The binder covers a largely acidic patch on a helix-turn-helix protein from Belliella: the end of one helix, the turn that follows it and neighbouring side chains from other helices.

Target: MRNITKDELKSKLAKKIKELREDRGWTQEELALKLNFKDKQAINRYEIQGANPTSYNLILLCKAFEINLNDLFDFLDD

Starting antibody Fv: VH: EVQLVESGGGLVQPGGSLRLSCAASGFTFSDNLMHWVRQATGKGLEWVSGIKNADFTLYPDSVKGRFTISRENAKNSLYLQMNSLRAGDTAVYYCARLPADESGNYLYIDVWGQGTTVTVSS VL: DIQMTQSPSTLSASVGDRVTITCRASQSISKWLAWYQQKPGKAPKLLIYKASTLQSGVPSRFSGSGSGTEFTLTISSLQPDDFATYYCKQGFMRGTFGQGTKVEIK

The two are predicted to dock like this:
């Protein structure tokens, strides 16, 4: 794992979550439903506003995408 | 019977525009994600655009800003508006269907049209 | 951006041969890979999805294997109908196609 700034992590993770969702043909509303969220606001915060998910929500994202945690953070191997 | 029929191909000069259409039948068009995929003569396949709905469209960098994908679900029709055409856009253009799998993922093309040919030449 | 690299580009084989085509992804794509067959003048057709699942109507002599970055399409006993070009593609919407492998008669 390489060194990364907080702002770089937020930007790369936001892009990764958006790419994973769009690759599956899911809207933000559909991803929110898969995570059992009330609406798309948390997804929008992750993808656009750069909010960090809690560790629990990172696990939910990995489960929904059917990936492991290392796959979610594979941009750290660059 | 599931069918996809492309039309609107032709000869166009560089810098010109062309609009491709794809007529779908034999399935619930609105339930499916749609792609355009192209193939230059003697070359491989290249994904060109995808659409789920008006707020969910995707393009590779090679066509982004020049091509616009759209659909009219009431008419079972898919469109590709191609502007600022270049010689490198010369290809057969295929309409392609992606159904949802059991997990709701739209991953694999299961039906292709026969294609329509676009030639960009002076 | 994930690149899909196929090998070989061209393969000469005889009816009855076992044929193996390889596809390498530049990053892990888990099992999200499809194989397509295309004959001259025709649209491609789906053979295998999720790396190893045969599409309905595809003969059992076709098989797929692999996960992560290395994937293989195998034809256990080549038939005359199998001379064609084969493409791998990452399954995701913006996934790229491999450059293709042409299987020719020897």
């Amino acid at each position: 794992m390489r060194n990364i700034t907080k702002d770089e992590l937020k930007s790369k993770l936001a892009k990764k979550i958006k790419e994973l969702r769009e690759d599956r043909g899911w809207t933000q509303e559909e991803l929110a439903l898969k995570l059992n969220f009330k609406d798309k606001q948390a997804i929008n915060r992750y993808e656009i506003q750069g909010a960090n998910p809690t560790s629990y929500n990172l696990i939910l994202l990995c489960k929904a995408f059917e990936i492991n945690l290392n796959d979610l953070f594979d941009f750290l191997d660059d | 019977e599931v069918q996809l029929v492309e039309s609107g191909g032709g000869l166009v000069q560089p810098g010109g525009s062309l609009r491709l259409s794809c007529a779908a039948s034999g399935f619930t068009f609105s339930d499916n994600l749609m792609h355009w995929v192209r193939q230059a003569t003697g070359k491989g396949l290249e994904w060109v655009s995808g659409i789920k709905n008006a707020d969910f469209t995707l393009y590779p960098d090679s066509v982004k800003g020049r091509f616009t994908i759209s659909r009219e679900n009431a008419k079972n029709s898919l469109y590709l508006q191609m502007n600022s055409l270049r010689a490198g856009d010369t290809a057969v253009y295929y309409c392609a269907r992606l159904p949802a799998d059991e997990s709701g993922n739209y991953l694999y093309i299961d039906v292709w049209g026969q294609g329509t040919t676009v030639t960009v030449s002076s | 951006d994930i690149q899909m690299t196929q090998s070989p580009s061209t393969l000469s084989a005889s009816v009855g041969d076992r044929v193996t085509i390889t596809c390498r992804a530049s990053q892990s794509i888990s099992k999200w890979l499809a194989w397509y067959q295309q004959k001259p003048g025709k649209a491609p057709k789906l053979l295998i999805y999720k790396a190893s699942t045969l599409q309905s109507g595809v003969p059992s002599r076709f098989s797929g294997s692999g996960s992560g970055t290395e994937f293989t399409l195998t034809i256990s006993s080549l038939q005359p109908d199998d001379f064609a070009t084969y493409y791998c593609k990452q399954g995701f919407m913006r996934g790229t196609f491999g450059q293709g492998t042409k299987v020719e008669i020897k």

All structures here are predicted, and each binding outcome comes from a computed assessment of the interface rather than a measurement. Numbering runs sequentially along each chain. Binder residues are marked heavy or light; all others belong to the target. Each variant is built on and compared with the incumbent, the best design so far.

## Variant 1

Heavy L58S + heavy L107H + light F92K replaces three hydrophobic residues that rest, respectively, against Glu22, Arg24, and both Asp23 and Arg24. Predicted binding is reduced, and no reliable pose emerges. Polar replacements may pack poorly here, though their individual effects cannot be separated.

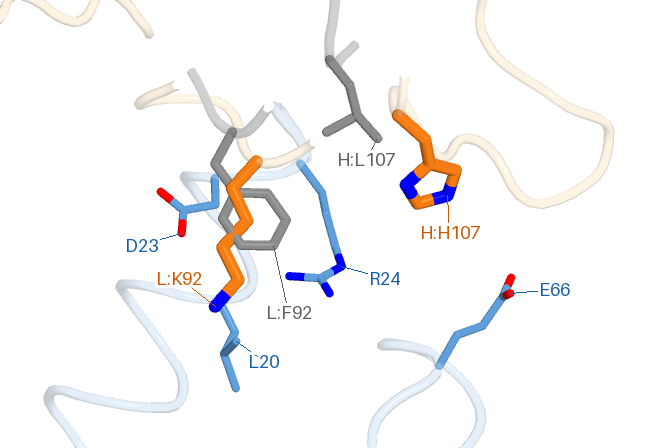
Light F92K and heavy L107H near Asp23 and Arg24, with old side chains gray, new ones orange and target residues blue. Only one of the repeated predictions is pictured each time, with dashes for its possible hydrogen bonds; the discussion ignores those that don't recur across predictions.

## Variant 2

Heavy F56I removes a CDR-H2 ring lying against Glu22, Gly25 and Trp26. The substitution is expected to hurt, and the pose becomes uncertain. In this background, isoleucine may cover the turn less well.

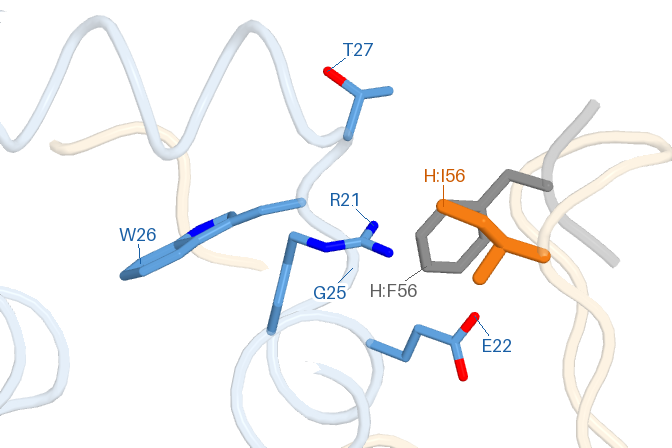
Heavy F56I beside Glu22, Gly25 and Trp26.

## Variant 3

In heavy L33M + heavy S103F + light M93F, the original leucine grazes Gly25, the serine makes a backbone hydrogen bond to Lys34, and the methionine packs against Asp23, bonding to it backbone to backbone. This variant is predicted to bind more weakly. Crowding by the new rings is possible, but no dependable pose supports it.

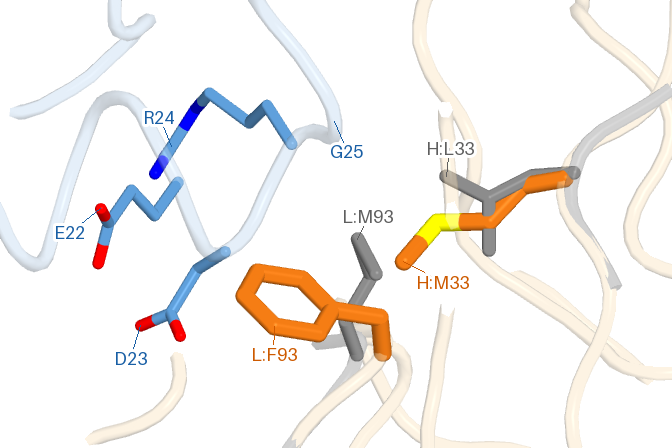
Light M93F and heavy L33M near Asp23 and Gly25, overlaid on the earlier pose.

## Variant 4

Heavy P99Q + heavy A100P shifts a proline one step along CDR-H3, where neither residue consistently touches the target. Predicted binding is greatly improved, making this the incumbent.

The new residues also lack steady contacts. Heavy Asn105 gains packing on Trp26, while heavy Ser103 loses its bond to Lys34 and heavy Tyr106 leaves Arg24 and Gly25. Proline restricts the backbone, so the pair probably reshapes the loop.

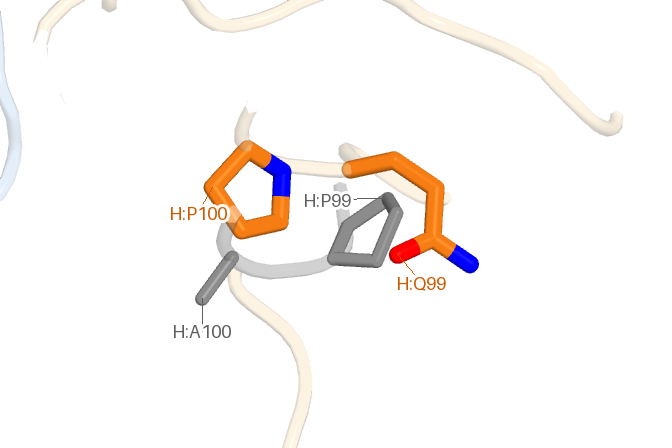
Heavy P99Q and A100P, with no target residue close enough to show.

## Variant 5

Heavy L33P + heavy L107D replaces one leucine brushing Gly25 and another packed against Arg24. The pair is computed to be strongly unfavorable, with no trustworthy pose. Proline might distort CDR-H1, or aspartate might sacrifice packing despite its complementary charge.

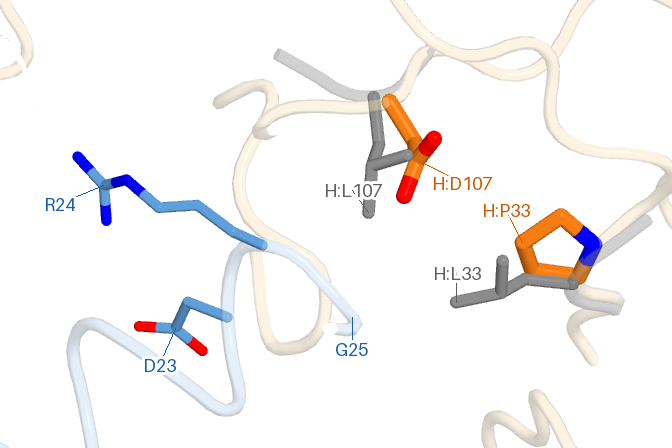
Heavy L107D and L33P near Arg24 and Gly25, overlaid on the earlier pose.

## Variant 6

Light R94N removes a CDR-L3 arginine that forms salt bridges with Glu22 and Asp23 and hydrogen-bonds to the Glu19 backbone. This is expected to reduce affinity sharply. The pose is unresolved, but asparagine presumably lacks the reach and charge for this acidic cluster.

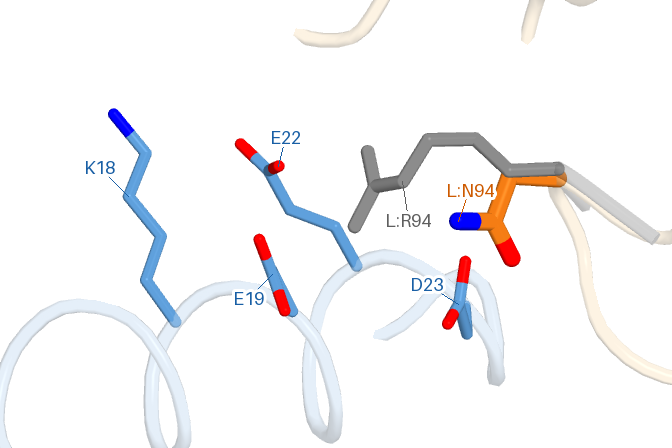
Light R94N near Glu19, Glu22 and Asp23, overlaid on the earlier pose.

## Variant 7

Heavy L107Y + light M93I alters the leucine against Arg24 and the methionine against Asp23. Predicted binding is reduced. Yet the tyrosine keeps its packing and adds a hydrogen bond to the Arg24 backbone, while the isoleucine retains the Asp23 contacts and reaches Gly25. These contacts do not explain the decline.

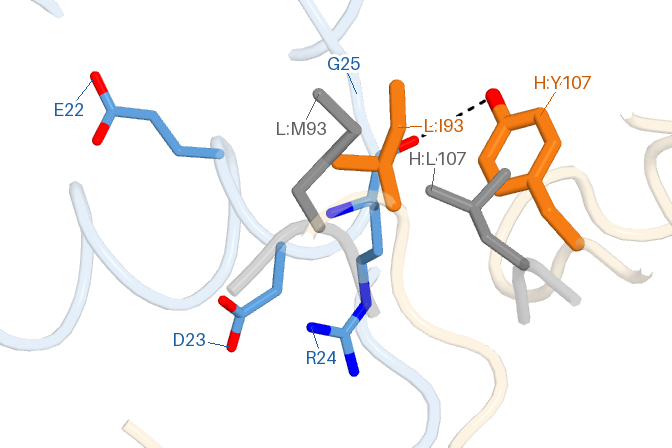
Light M93I and heavy L107Y beside Asp23, Arg24 and Gly25.

## Variant 8

Heavy N105Y replaces an asparagine that hydrogen-bonds to Arg24, Glu66 and the Ala64 backbone and nestles against Trp26 and Phe65. The variant is predicted to bind far more weakly and has no credible pose. A large ring probably cannot reproduce the small amide's network.

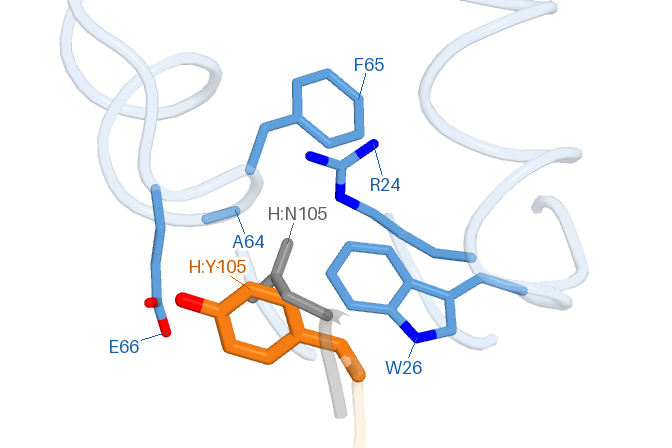
Heavy N105Y near Arg24, Trp26 and Glu66, overlaid on the earlier pose.

## Variant 9

Heavy L33H + heavy N105Y + light M93N changes that same asparagine, along with the residues grazing Gly25 and gripping Asp23. The combination is expected to hurt badly, and placement is again uncertain. Heavy N105Y could suffice, given its effect alone.

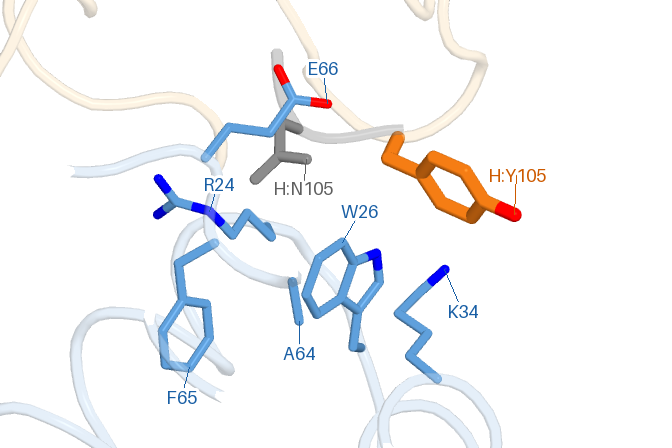
Heavy N105Y among Arg24, Trp26, Phe65 and Glu66.

## Variant 10

Heavy S103G + light S28D + light R94Q replaces serines that just reach Glu66 and Asp71, respectively, and the arginine bridging Glu22 and Asp23. Predicted binding is much reduced, without a settled pose. Losing the positive charge is a likely cause, and the new aspartate may also repel Asp71.

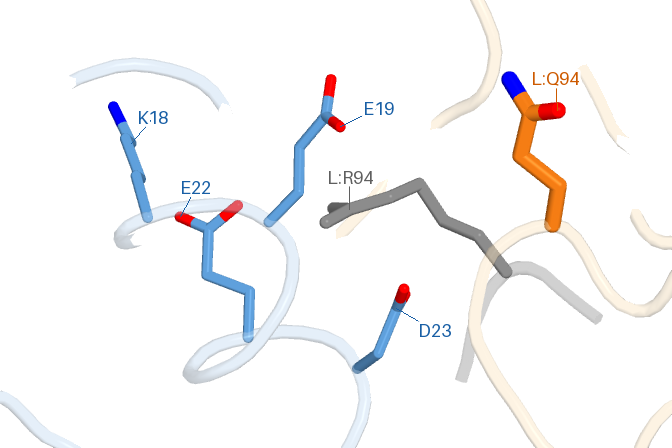
Light R94Q near Glu22 and Asp23, overlaid on the earlier pose.

## Variant 11

Light F92T exchanges a ring resting on Asp23 for a small, branched side chain. It is computed to be highly unfavorable. No firm pose results; threonine may offer too little packing surface.

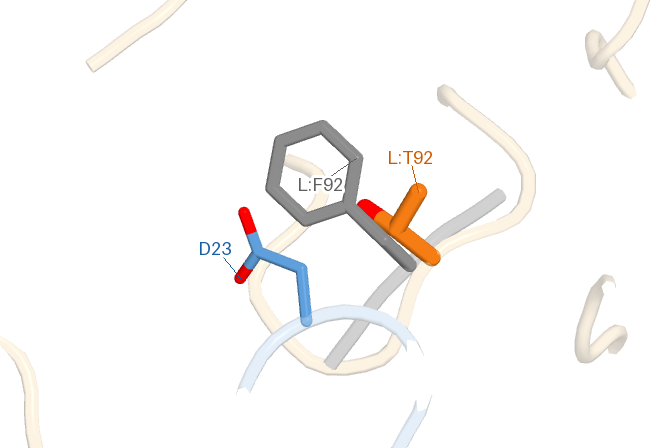
Light F92T near Asp23, overlaid on the earlier pose.

## Variant 12

Light F92N puts an amide in place of the same ring on Asp23. A large reduction in affinity is expected, again with an unreliable pose. Both single substitutions suggest that hydrogen-bonding groups cannot make up for the ring's bulk.

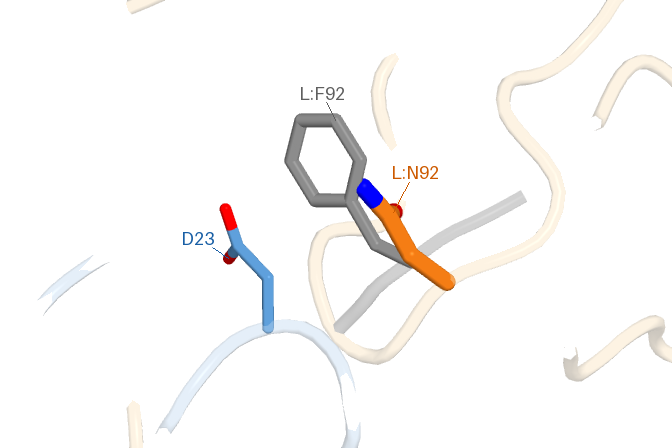
Light F92N near Asp23, overlaid on the earlier pose.

## Variant 13

Heavy Y106N changes a CDR-H3 tyrosine that no longer has a lasting target contact. The substitution is expected to help and joins the incumbent. Asparagine makes no steady contact either, so any benefit is probably indirect, perhaps through loop shape.

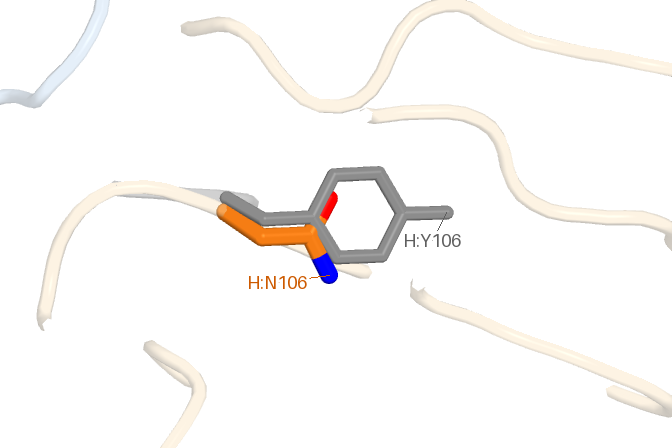
Heavy Y106N, with no target residue close enough to show.

## Variant 14

Heavy F56R + light R94S replaces the ring spanning Glu22, Gly25, Trp26 and Thr27, and the arginine at the acidic cluster. Predicted binding is severely reduced, leaving no convincing pose. An arginine added elsewhere apparently cannot replace the lost salt bridges, and may carry its own cost.

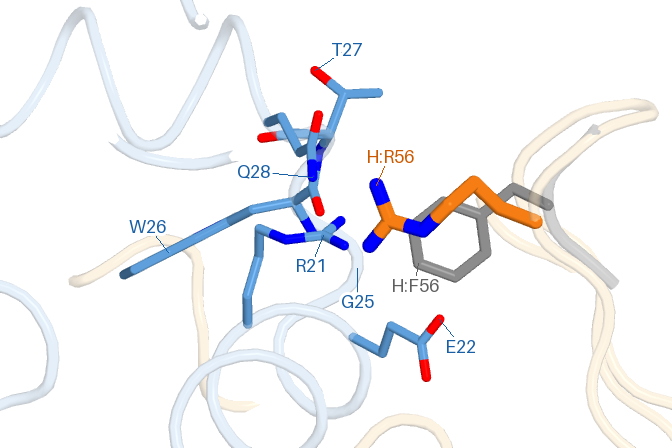
Heavy F56R near Glu22, Gly25 and Trp26, overlaid on the earlier pose.

## Variant 15

Heavy F56I + light I29V + light M93L changes the ring over the turn, a CDR-L1 isoleucine without steady contacts, and the methionine against Glu22 and Asp23. The variant is predicted to bind more tightly and becomes the incumbent.

Heavy Ile56 touches only Gly25, light Val29 has no steady contact, and light Leu93 adds a backbone hydrogen bond to Asp23. Light Gln27 and light Ser28 gain hydrogen bonds to Lys16 and Asp71, respectively, while heavy Gly104 loses its bond to Trp26. The grip seems to shift toward the light chain. No single substitution can be credited, and heavy F56I alone was computed to be unfavorable in the starting background.

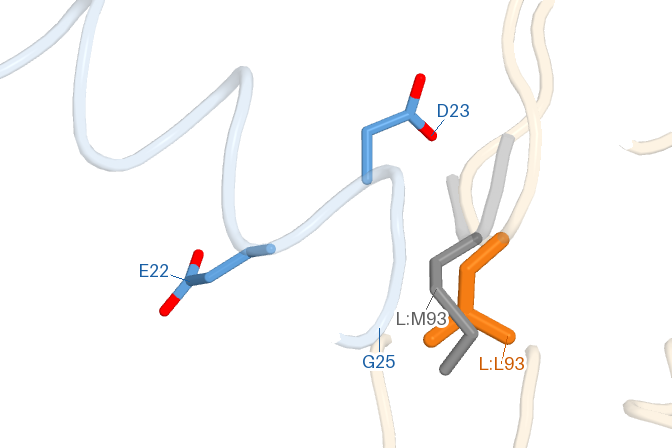
Light M93L beside Glu22, Asp23 and Gly25.

## Variant 16

Heavy K52S shortens a lysine that forms a salt bridge with Glu30 and hydrogen-bonds to the Gly25 backbone. It is expected to hurt considerably, and no clear pose remains. Short, neutral serine probably cannot serve both partners.

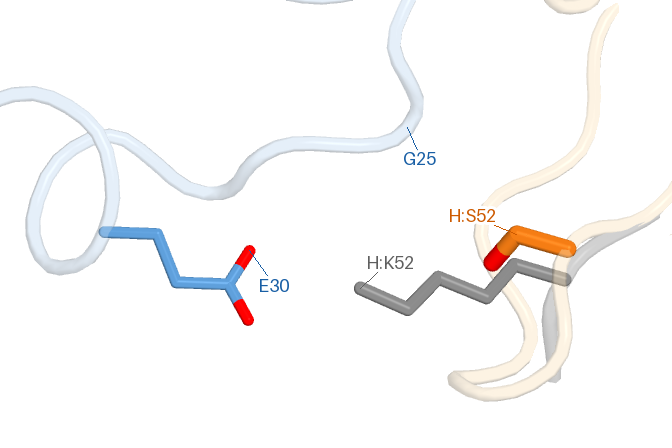
Heavy K52S near Gly25 and Glu30, overlaid on the earlier pose.

## Variant 17

Light L93F enlarges the leucine that packs against Asp23 and bonds to it through the backbone. Predicted binding is substantially reduced. Phenylalanine keeps the backbone-to-backbone bond and reaches Gly25, but the other Asp23 bond disappears. Heavy Ile56, heavy Leu58 and light Gln27 also lose contacts, suggesting that the ring nudges the partners out of alignment.

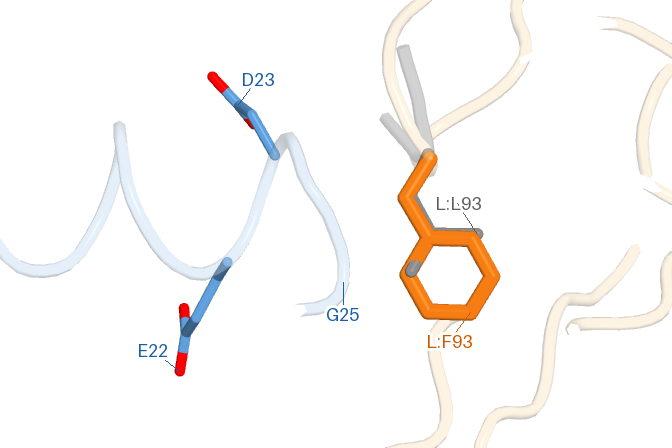
Light L93F beside Glu22, Asp23 and Gly25.

## Variant 18

Heavy S103G + light L93Y + light R94G replaces the serine skimming Glu66, the leucine on Asp23 and the arginine paired with Glu22. The set is computed to be very unfavorable and yields no reliable pose. Both the added ring and the missing arginine echo earlier losses, so either could be responsible.

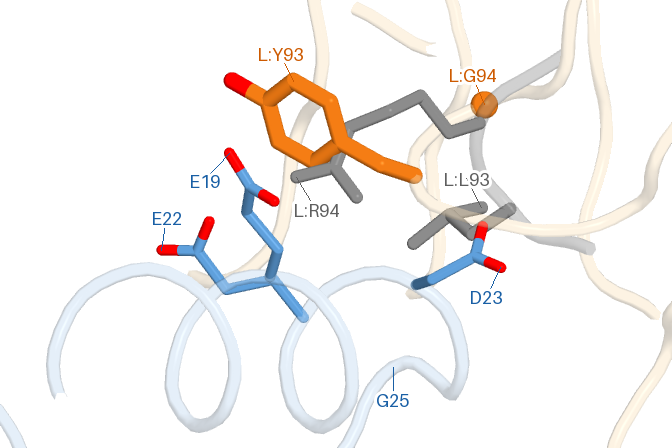
Light L93Y and R94G near Glu22 and Asp23, overlaid on the earlier pose.

## What the target wants

The best design is variant 15, carrying heavy F56I + P99Q + A100P + Y106N and light I29V + M93L. It is predicted to bind far more tightly than the start, with moderate confidence in its interface.

Final design: VH: EVQLVESGGGLVQPGGSLRLSCAASGFTFSDNLMHWVRQATGKGLEWVSGIKNADITLYPDSVKGRFTISRENAKNSLYLQMNSLRAGDTAVYYCARLQPDESGNNLYIDVWGQGTTVTVSS VL: DIQMTQSPSTLSASVGDRVTITCRASQSVSKWLAWYQQKPGKAPKLLIYKASTLQSGVPSRFSGSGSGTEFTLTISSLQPDDFATYYCKQGFLRGTFGQGTKVEIK

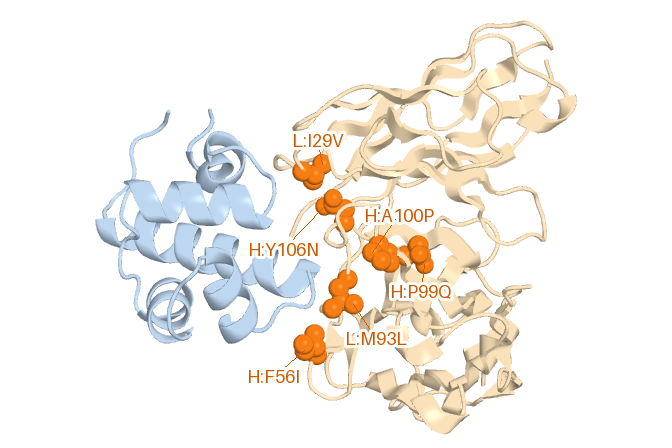
The final complex, with the target pale blue, the binder pale orange and side chains that differ from the start as orange spheres.

The predictions favor long, positive side chains facing the target's acids: light Arg94 at Glu22 and heavy Lys52 at Glu30. Against Asp23 they favor a ring at light 92 and leucine over phenylalanine at light 93, whose backbone supplies hydrogen bonds. Heavy 105 suits a compact amide beside Trp26 and Glu66. Heavy Ile56, heavy Leu58 and light Trp32 add packing, and polar CDR-L1 residues meet Lys16, Asp71 and Asp74, though their separate contributions are unresolved.

Away from direct contact, the predictions favor Gln99, Pro100 and Asn106 in the heavy chain, probably for the loop shape they allow. They argue against removing either positive anchor, putting small polar residues at light 92, or placing rings at light 93 or heavy 105.